# Mutating a minibinder against Malassezia Altered inheritance of mitochondria protein 41

The target is Altered inheritance of mitochondria protein 41 from Malassezia.

Target sequence: MALRVTLSVPRVRASTSLVFQQVRLNSNRAPSGPNPHDAPTLEAVKQQWKKARFAKDADTATVLGGILTDLQYAQKTKAQANQKPPSVIKMIQKGIKKRTDAARAFRNAKPEPRPDLAEKEERQIELLRSFLPKEE

Starting binder sequence: SEEEREKEEGIERFKRLMEESYNDMERFLRERGIDEELIREILEEFKKELEEVLEMFKESDNIFSDDEIRDHLKDEMNMTYNLYVQ

Modelled complex:
Amino acid sequence: MALRVTLSVPRVRASTSLVFQQVRLNSNRAPSGPNPHDAPTLEAVKQQWKKARFAKDADTATVLGGILTDLQYAQKTKAQANQKPPSVIKMIQKGIKKRTDAARAFRNAKPEPRPDLAEKEERQIELLRSFLPKEE
Amino acid sequence: SEEEREKEEGIERFKRLMEESYNDMERFLRERGIDEELIREILEEFKKELEEVLEMFKESDNIFSDDEIRDHLKDEMNMTYNLYVQ
Repeated sequence: MALRVTLSVPRVRASTSLVFQQVRLNSNRAPSGPNPHDAPTLEAVKQQWKKARFAKDADTATVLGGILTDLQYAQKTKAQANQKPPSVIKMIQKGIKKRTDAARAFRNAKPEPRPDLAEKEERQIELLRSFLPKEE
Repeated sequence: SEEEREKEEGIERFKRLMEESYNDMERFLRERGIDEELIREILEEFKKELEEVLEMFKESDNIFSDDEIRDHLKDEMNMTYNLYVQ
């Protein structure tokens, strides 16, 4: 049995392996970057993520850090498939939908509703909405 | 005051660690054989990000250990690298 126990978490902690995956500077490809349409939104998320870390606001830092991590992972996947960079706005919208569903589930929970957990989700929804462009 | 002295000392530590992070990023990029033009673009952006983070650190009322500062700078380095080099 090739259990791979120690190698299922490869010692790619030698960051060299992770970096080699990403050092692929294809000479015929522009550097990967955020979707230009979303650049102001991405910058705003990054700035507030940094501020939250220095304010030791763990909840905000975790929410925004998760958006950025998901974006980076999607960028990597799409770059490997030669697709356009993903939209940070869509990542935020997905995060809002997930939290909206969770808040509804908490408010309707059996055997007893959990409005305390729902309110936490709703505060995070408000945070995420603050980054979205307003519709006219 | 003791709070002012402690904050000023923290700022000096932050600046030293910033310089270390910048040099580490440059060395890392060169060791990987990344194109000189791209290295320059990445380092220019990284320097801007570091200056922004320093200002946020200065404005913070919290006290940070050297390890916490290193973690912040490492996160900034990884964010910059991963957004530019995909």

Every structure and binding outcome here comes from computational prediction rather than measurement.

## Step 1: I34V and M56Q

The predicted verdict on I34V with M56Q is reduced binding, so the starting binder remains the template, the best design so far. Its loop residue I34 rests on target L25, while M56 in helix 2 lies against target Q47, K50, K51 and F54. The mutant cannot be placed reliably. A shorter side chain at 34 or a more polar one at 56 could weaken this packing.

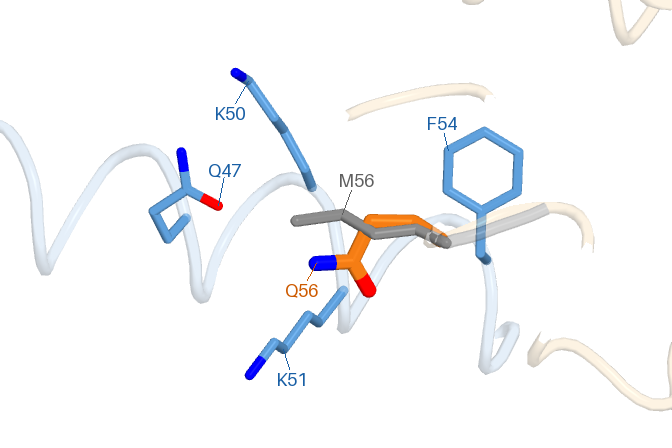
M56Q overlaid on the template's pose, with the old side chain gray, the new one orange, and target Q47, K50, K51 and F54 blue. Each close-up shows one of several predicted models, with close polar atoms joined by dashes; the text follows the consensus of the predictions, so the two can differ.

## Step 2: S60V and Q86N

S60V with Q86N makes predicted binding much weaker. In the binder's loops, S60 touches target F54 and hydrogen-bonds to its backbone, and the terminal Q86 leans on target K76. Valine lacks serine's hydroxyl and asparagine has less reach than glutamine, but without a dependable pose neither can be singled out.

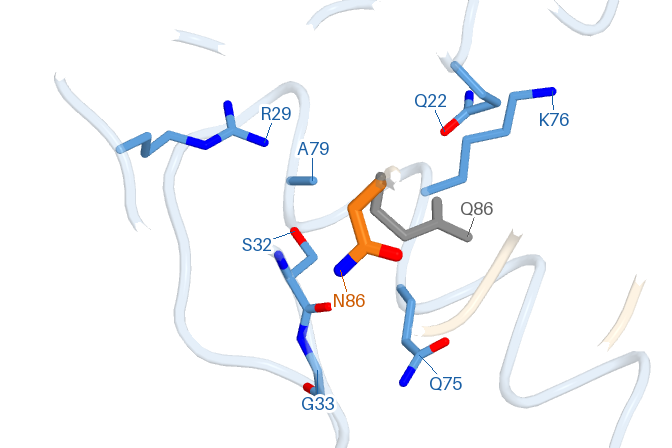
Q86N overlaid on the template's pose, near target S32, Q75, K76 and A79.

## Step 3: D71W

With D71W, predicted affinity falls below the template's. Binder D71, in helix 3, only grazes target R53, and the mutant has no trustworthy pose. So faint a contact does not explain the loss, though a bulky ring may be awkward at this edge.

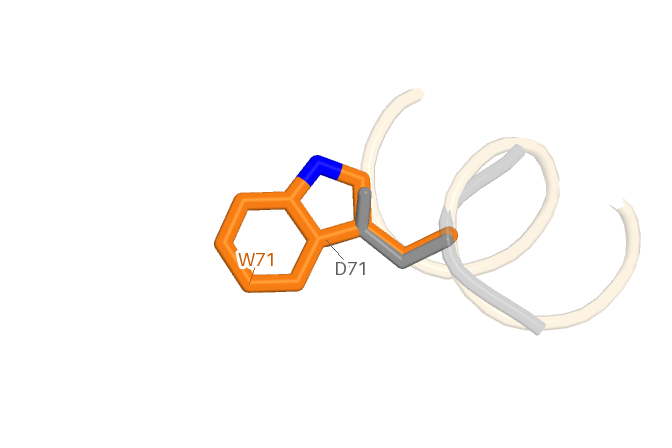
D71W overlaid on the template's pose, with no target residue close enough to draw.

## Step 4: E52Q

Applied to this binder, E52Q is predicted to be about neutral and is not kept. In helix 2, E52 forms a salt bridge with target K50 and a hydrogen bond to Q47, but sits near the target's negative E43. Glutamine hydrogen-bonds to target Q47 and K50, and a shifted pose brings binder Y84 onto target G33. Relief from repulsion may offset the lost salt bridge.

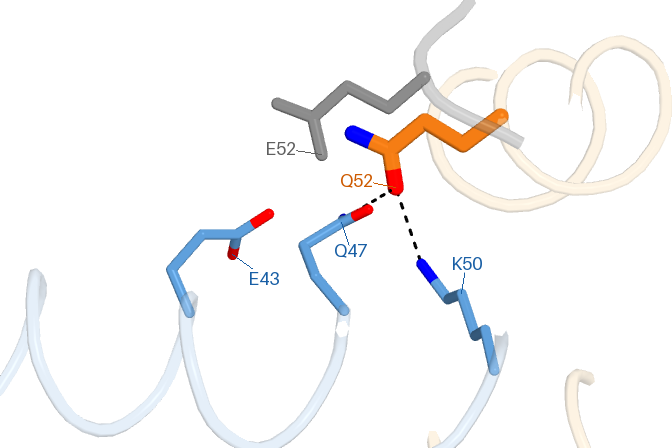
E52Q with target E43, Q47 and K50.

## Step 5: E49R and E68Y

The binder carrying E49R and E68Y is expected to be far looser than the template. E49 in helix 2 pairs with target K46 and K50, and E68 in helix 3 with target K56. No reliable pose emerges. Removing these acids, while pointing a positive arginine at lysines, plausibly spoils the charge match.

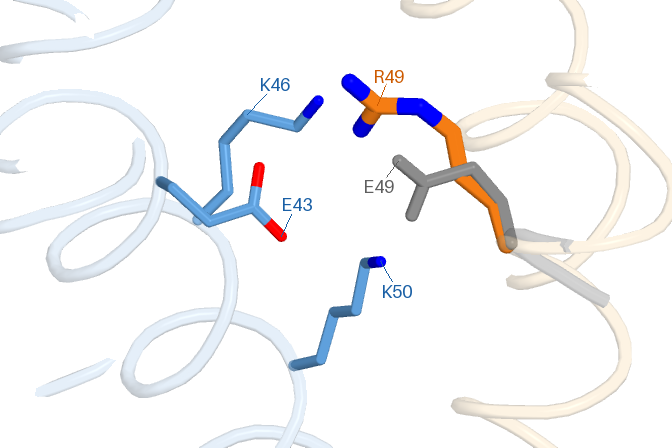
E49R overlaid on the template's pose, with target E43, K46 and K50.

## Step 6: M79E

The computed verdict on M79E is reduced binding. Binder M79, in helix 3, nestles against target W49, L68 and Q72. The mutant's placement is uncertain, but burying a carboxylate beside tryptophan and leucine would probably strip away its water with little in return.

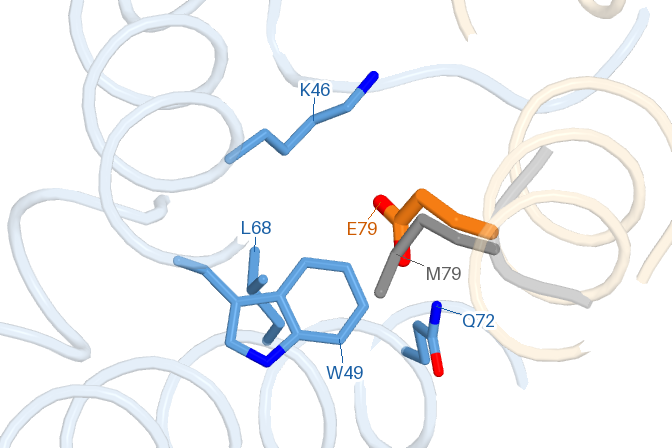
M79E overlaid on the template's pose, with target K46, W49, L68 and Q72.

## Step 7: S60V and N62Q

S60V with N62Q makes modelled binding much weaker. Both original loop residues hydrogen-bond to the backbone of target F54, and N62 also touches target K56. The mutant finds no convincing pose, perhaps because those bonds need short polar side chains. S60V is shared with step 2, which makes it a suspect, although neither step isolates it.

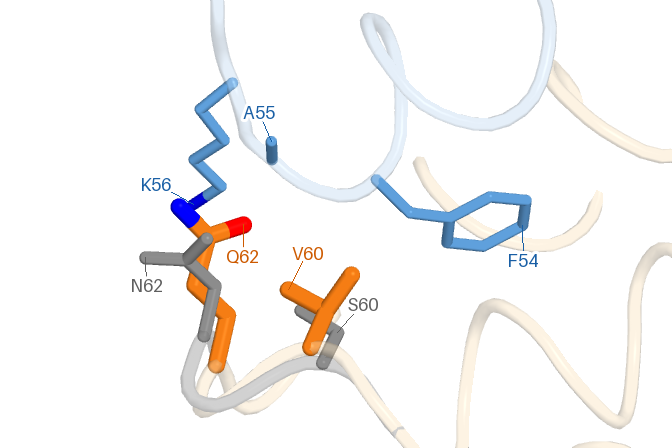
N62Q and S60V overlaid on the template's pose, with target F54, A55 and K56.

## Step 8: M56I and H72M

With M56I and H72M, predicted affinity improves, and this variant becomes the template. Binder I56 keeps target K50, K51 and F54 but releases Q47. In helix 3, M72 packs against target R53 and F54 as histidine does, without its hydrogen bonds to R53. The pose moves, and binder E68 loses its salt bridge to target K56. A better nonpolar fit around F54 may outweigh these losses, with either mutation responsible.

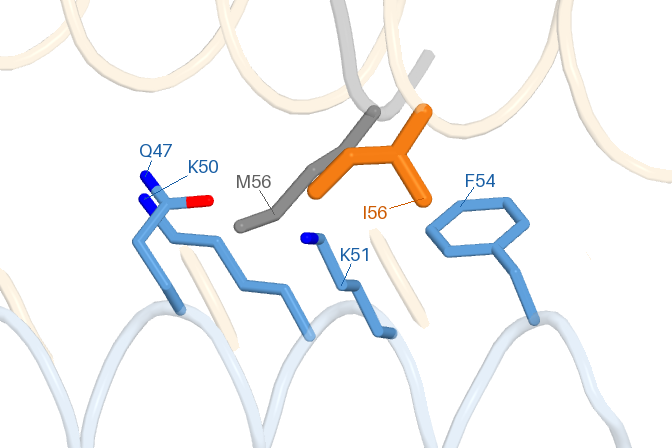
M56I with target Q47, K50, K51 and F54.

## Step 9: I56E

The I56E binder is expected to be looser than the template. Glutamate still touches target F54 but gives up K50 and K51. As the pose shifts, binder E68 and E76 gain salt bridges to target K56 and R53, while binder E49 loses its bridge to target K46 and M72 comes off target R53. Despite the nearby lysines, position 56 seems to need hydrocarbon more than opposite charge.

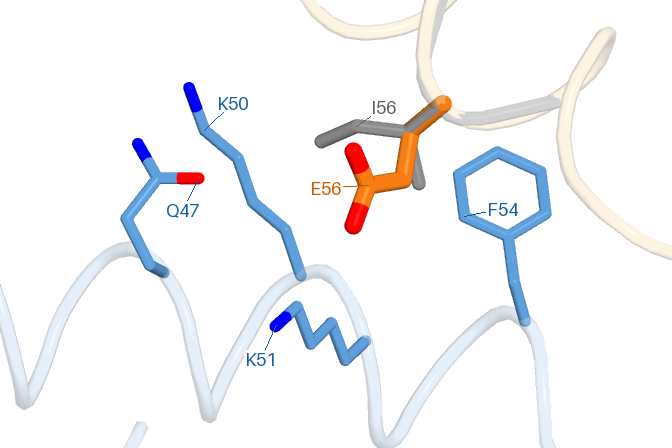
I56E with target Q47, K50, K51 and F54, the template overlaid on the new pose.

## Step 10: E49I

The predicted verdict on E49I is greatly reduced binding. Isoleucine cannot replace the salt bridges from binder E49 to target K46 and K50, and the mutant cannot be positioned with confidence. Because this mutation stands alone, it supports the need for an acid here more directly than step 5.

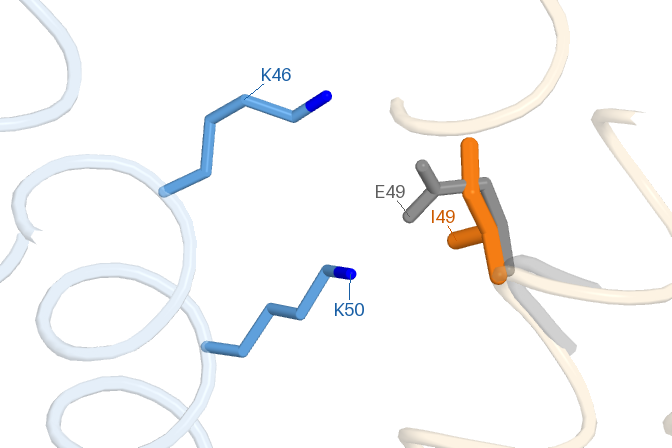
E49I overlaid on the template's pose, with target K46 and K50.

## Step 11: M79E

On the current template, M79E makes predicted binding much weaker. Binder M79 still lies against target W49, L68 and Q72, and glutamate again yields no dependable pose. A loss on both templates suggests that this patch tolerates negative charge poorly.

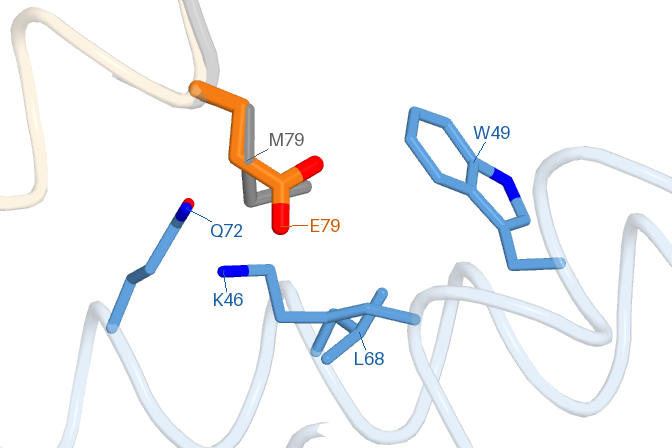
M79E overlaid on the template's pose, beside target K46, W49, L68 and Q72.

## Step 12: E52Q and D71K

With E52Q and D71K, computed affinity rises, and both enter the template. Binder Q52 trades a salt bridge with target K50 for a hydrogen bond, and binder Q86 gains contact with target K76. K71 puts a positive charge near target R53, which aspartate only brushes. These contacts do not readily explain the gain. E52Q alone is neutral in step 4, but on a different template, so credit stays with the pair.

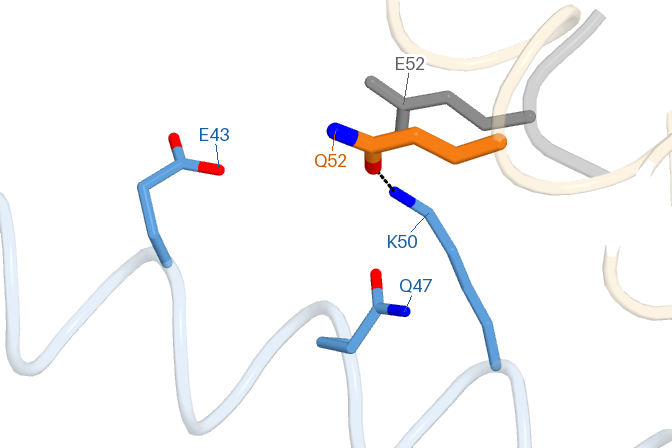
E52Q beside target E43, Q47 and K50.

## Step 13: I63Y, F64E and Q86Y

Applied together, I63Y, F64E and Q86Y are predicted to be detrimental to binding. In the binder's loop, position 63 loses its backbone hydrogen bond to target K56, and position 64 exchanges packing against target F54 and K56 for a salt bridge to K56. Nearby, binder S60 loses its hydrogen bond to target F54. Binder Y86 keeps target K76 and A79 and adds S32 and Q75, but gains here and elsewhere apparently cannot repay the disrupted loop.

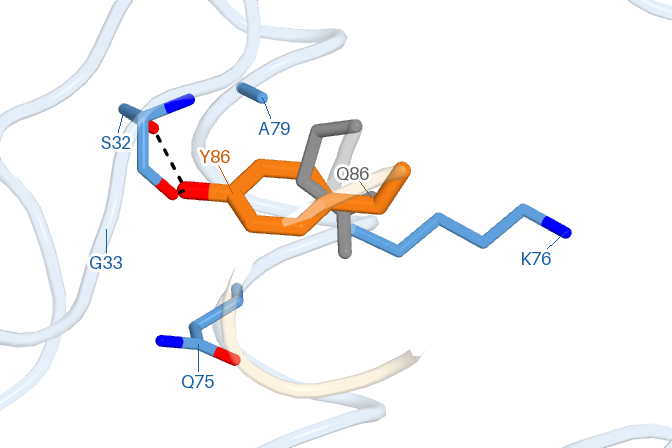
Q86Y with target S32, Q75, K76 and A79, the template overlaid on the new pose.

## Step 14: I56R and I63M

The binder with I56R and I63M is expected to be far looser than the template. No reliable pose is found. Arginine would bring positive charge where I56 meets target K50, K51 and F54. Binder I63 bonds to target K56 through its backbone, which methionine retains, so I56R is the likelier cause, though unproven.

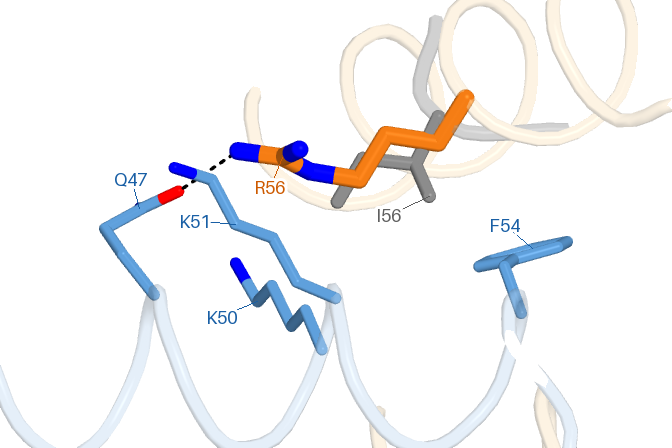
I56R with target Q47, K50, K51 and F54.

## Step 15: M79L

The predicted verdict on M79L is improved binding, and it joins the template. Methionine at this stage touches target W49 and L68; leucine keeps both and adds K46 and Q72. The pose adjusts, letting the backbone of binder L83 hydrogen-bond to target Q75 and binder Y84 meet target G33. Leucine's branched, less flexible shape may fit this patch more snugly.

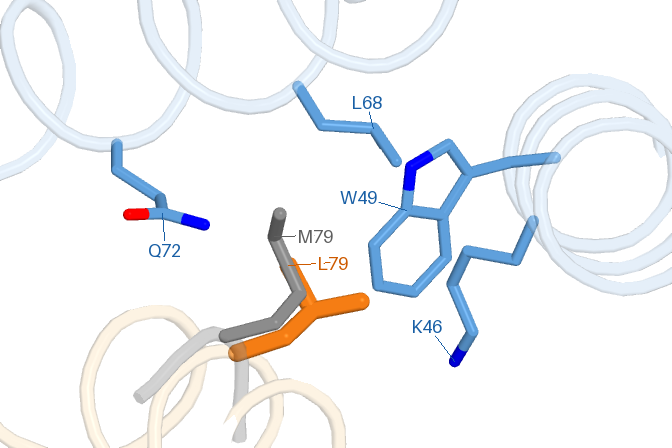
M79L with target K46, W49, L68 and Q72.

## Step 16: V53M, M77F and Q86N

V53M, M77F and Q86N together make predicted binding stronger, and all are carried forward. In helix 2, M53 keeps valine's contacts with target K50 and F54. Position 77 in helix 3 has no consistent target contact before or after. Binder Q86 rests on target S32 and A79, whereas N86 only skims K76 and A79.

In the shifted pose, binder K48 pairs with target E43 and binder E49 settles against target K46 and K50, while binder E76 leaves K50. Closer seating of helix 2 may explain the gain, but no single mutation can claim it.

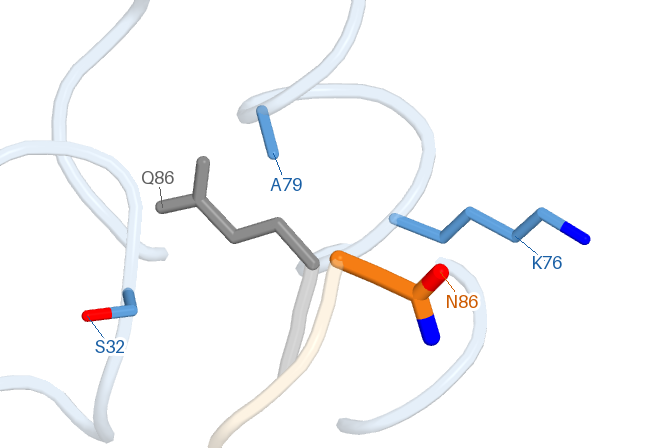
Q86N with target S32, K76 and A79.

## Step 17: I56L

With I56L, predicted affinity is roughly retained, and the template keeps isoleucine. Leucine touches the same target K50, K51 and F54. A shift in pose adds a salt bridge from binder E68 to target K56 and a hydrogen bond from binder N82 to target Q72, without clear benefit. Either branched hydrocarbon appears to serve.

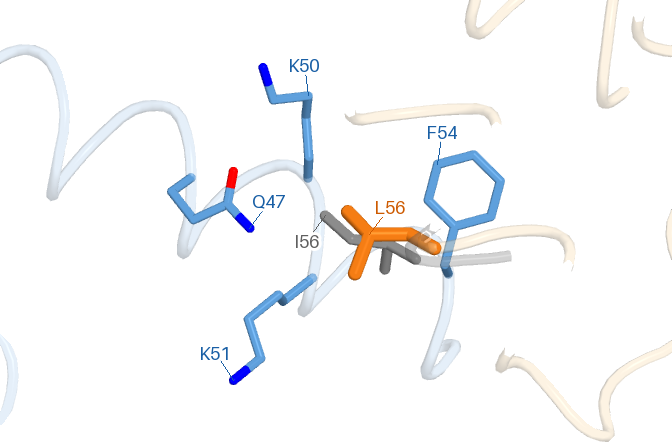
I56L with target Q47, K50, K51 and F54.

## Step 18: E41K and L79Y

Applied to the template, E41K with L79Y is predicted to be detrimental to binding. Position 41 in helix 2 makes no lasting target contact in either form. Y79 keeps leucine's partners, target W49 and L68, and adds K46 and Q72. However, the pose moves: binder E76 gains a salt bridge to target R53, while binder E49 and D75 lose packing against target K46 and R53. The larger ring may unseat its neighbours, though E41K could also contribute.

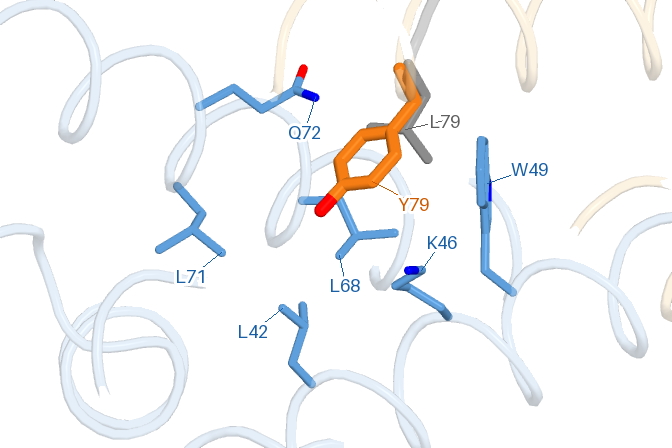
L79Y with target K46, W49, L68 and Q72, the template overlaid on the new pose.

## What the target wants from a binder

The best design overall comes from step 16 and is predicted to bind far better than the start. It carries E52Q, V53M, M56I, D71K, H72M, M77F, M79L and Q86N.

Final binder sequence: SEEEREKEEGIERFKRLMEESYNDMERFLRERGIDEELIREILEEFKKELEQMLEIFKESDNIFSDDEIRKMLKDEFNLTYNLYVN

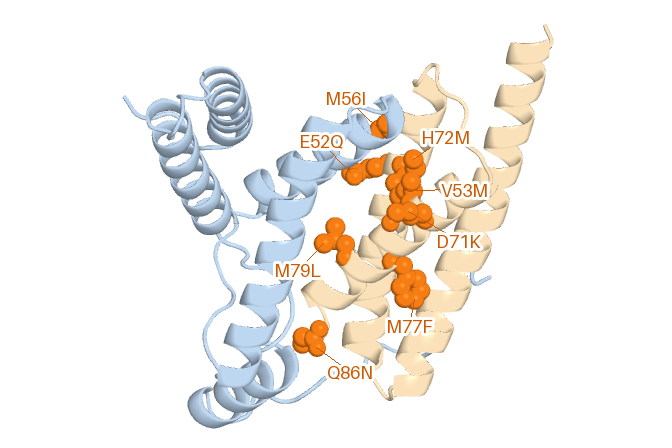
The final complex, with the target pale blue, the binder pale orange and the mutated side chains as orange spheres.

The predictions favor a nonpolar cradle for target F54, built from binder F14, M53, I56, F57, F64 and M72, with isoleucine or leucine at 56. Against target W49 and L68, they prefer leucine at binder position 79.

Around these patches, they favor an acid at binder 49 facing target K46 and K50, while neutral glutamine suffices at 52. The best design also retains binder D75 paired with target R53, and a loop in which N62 and the backbone of I63 hydrogen-bond to target F54 and K56.

The predictions argue against charge at binder 56, glutamate at 79 and removing the acid at 49. Less certainly, because the mutations come in groups, they also disfavor tyrosine at 79 and the substitutions tried in the loop from 60 to 64.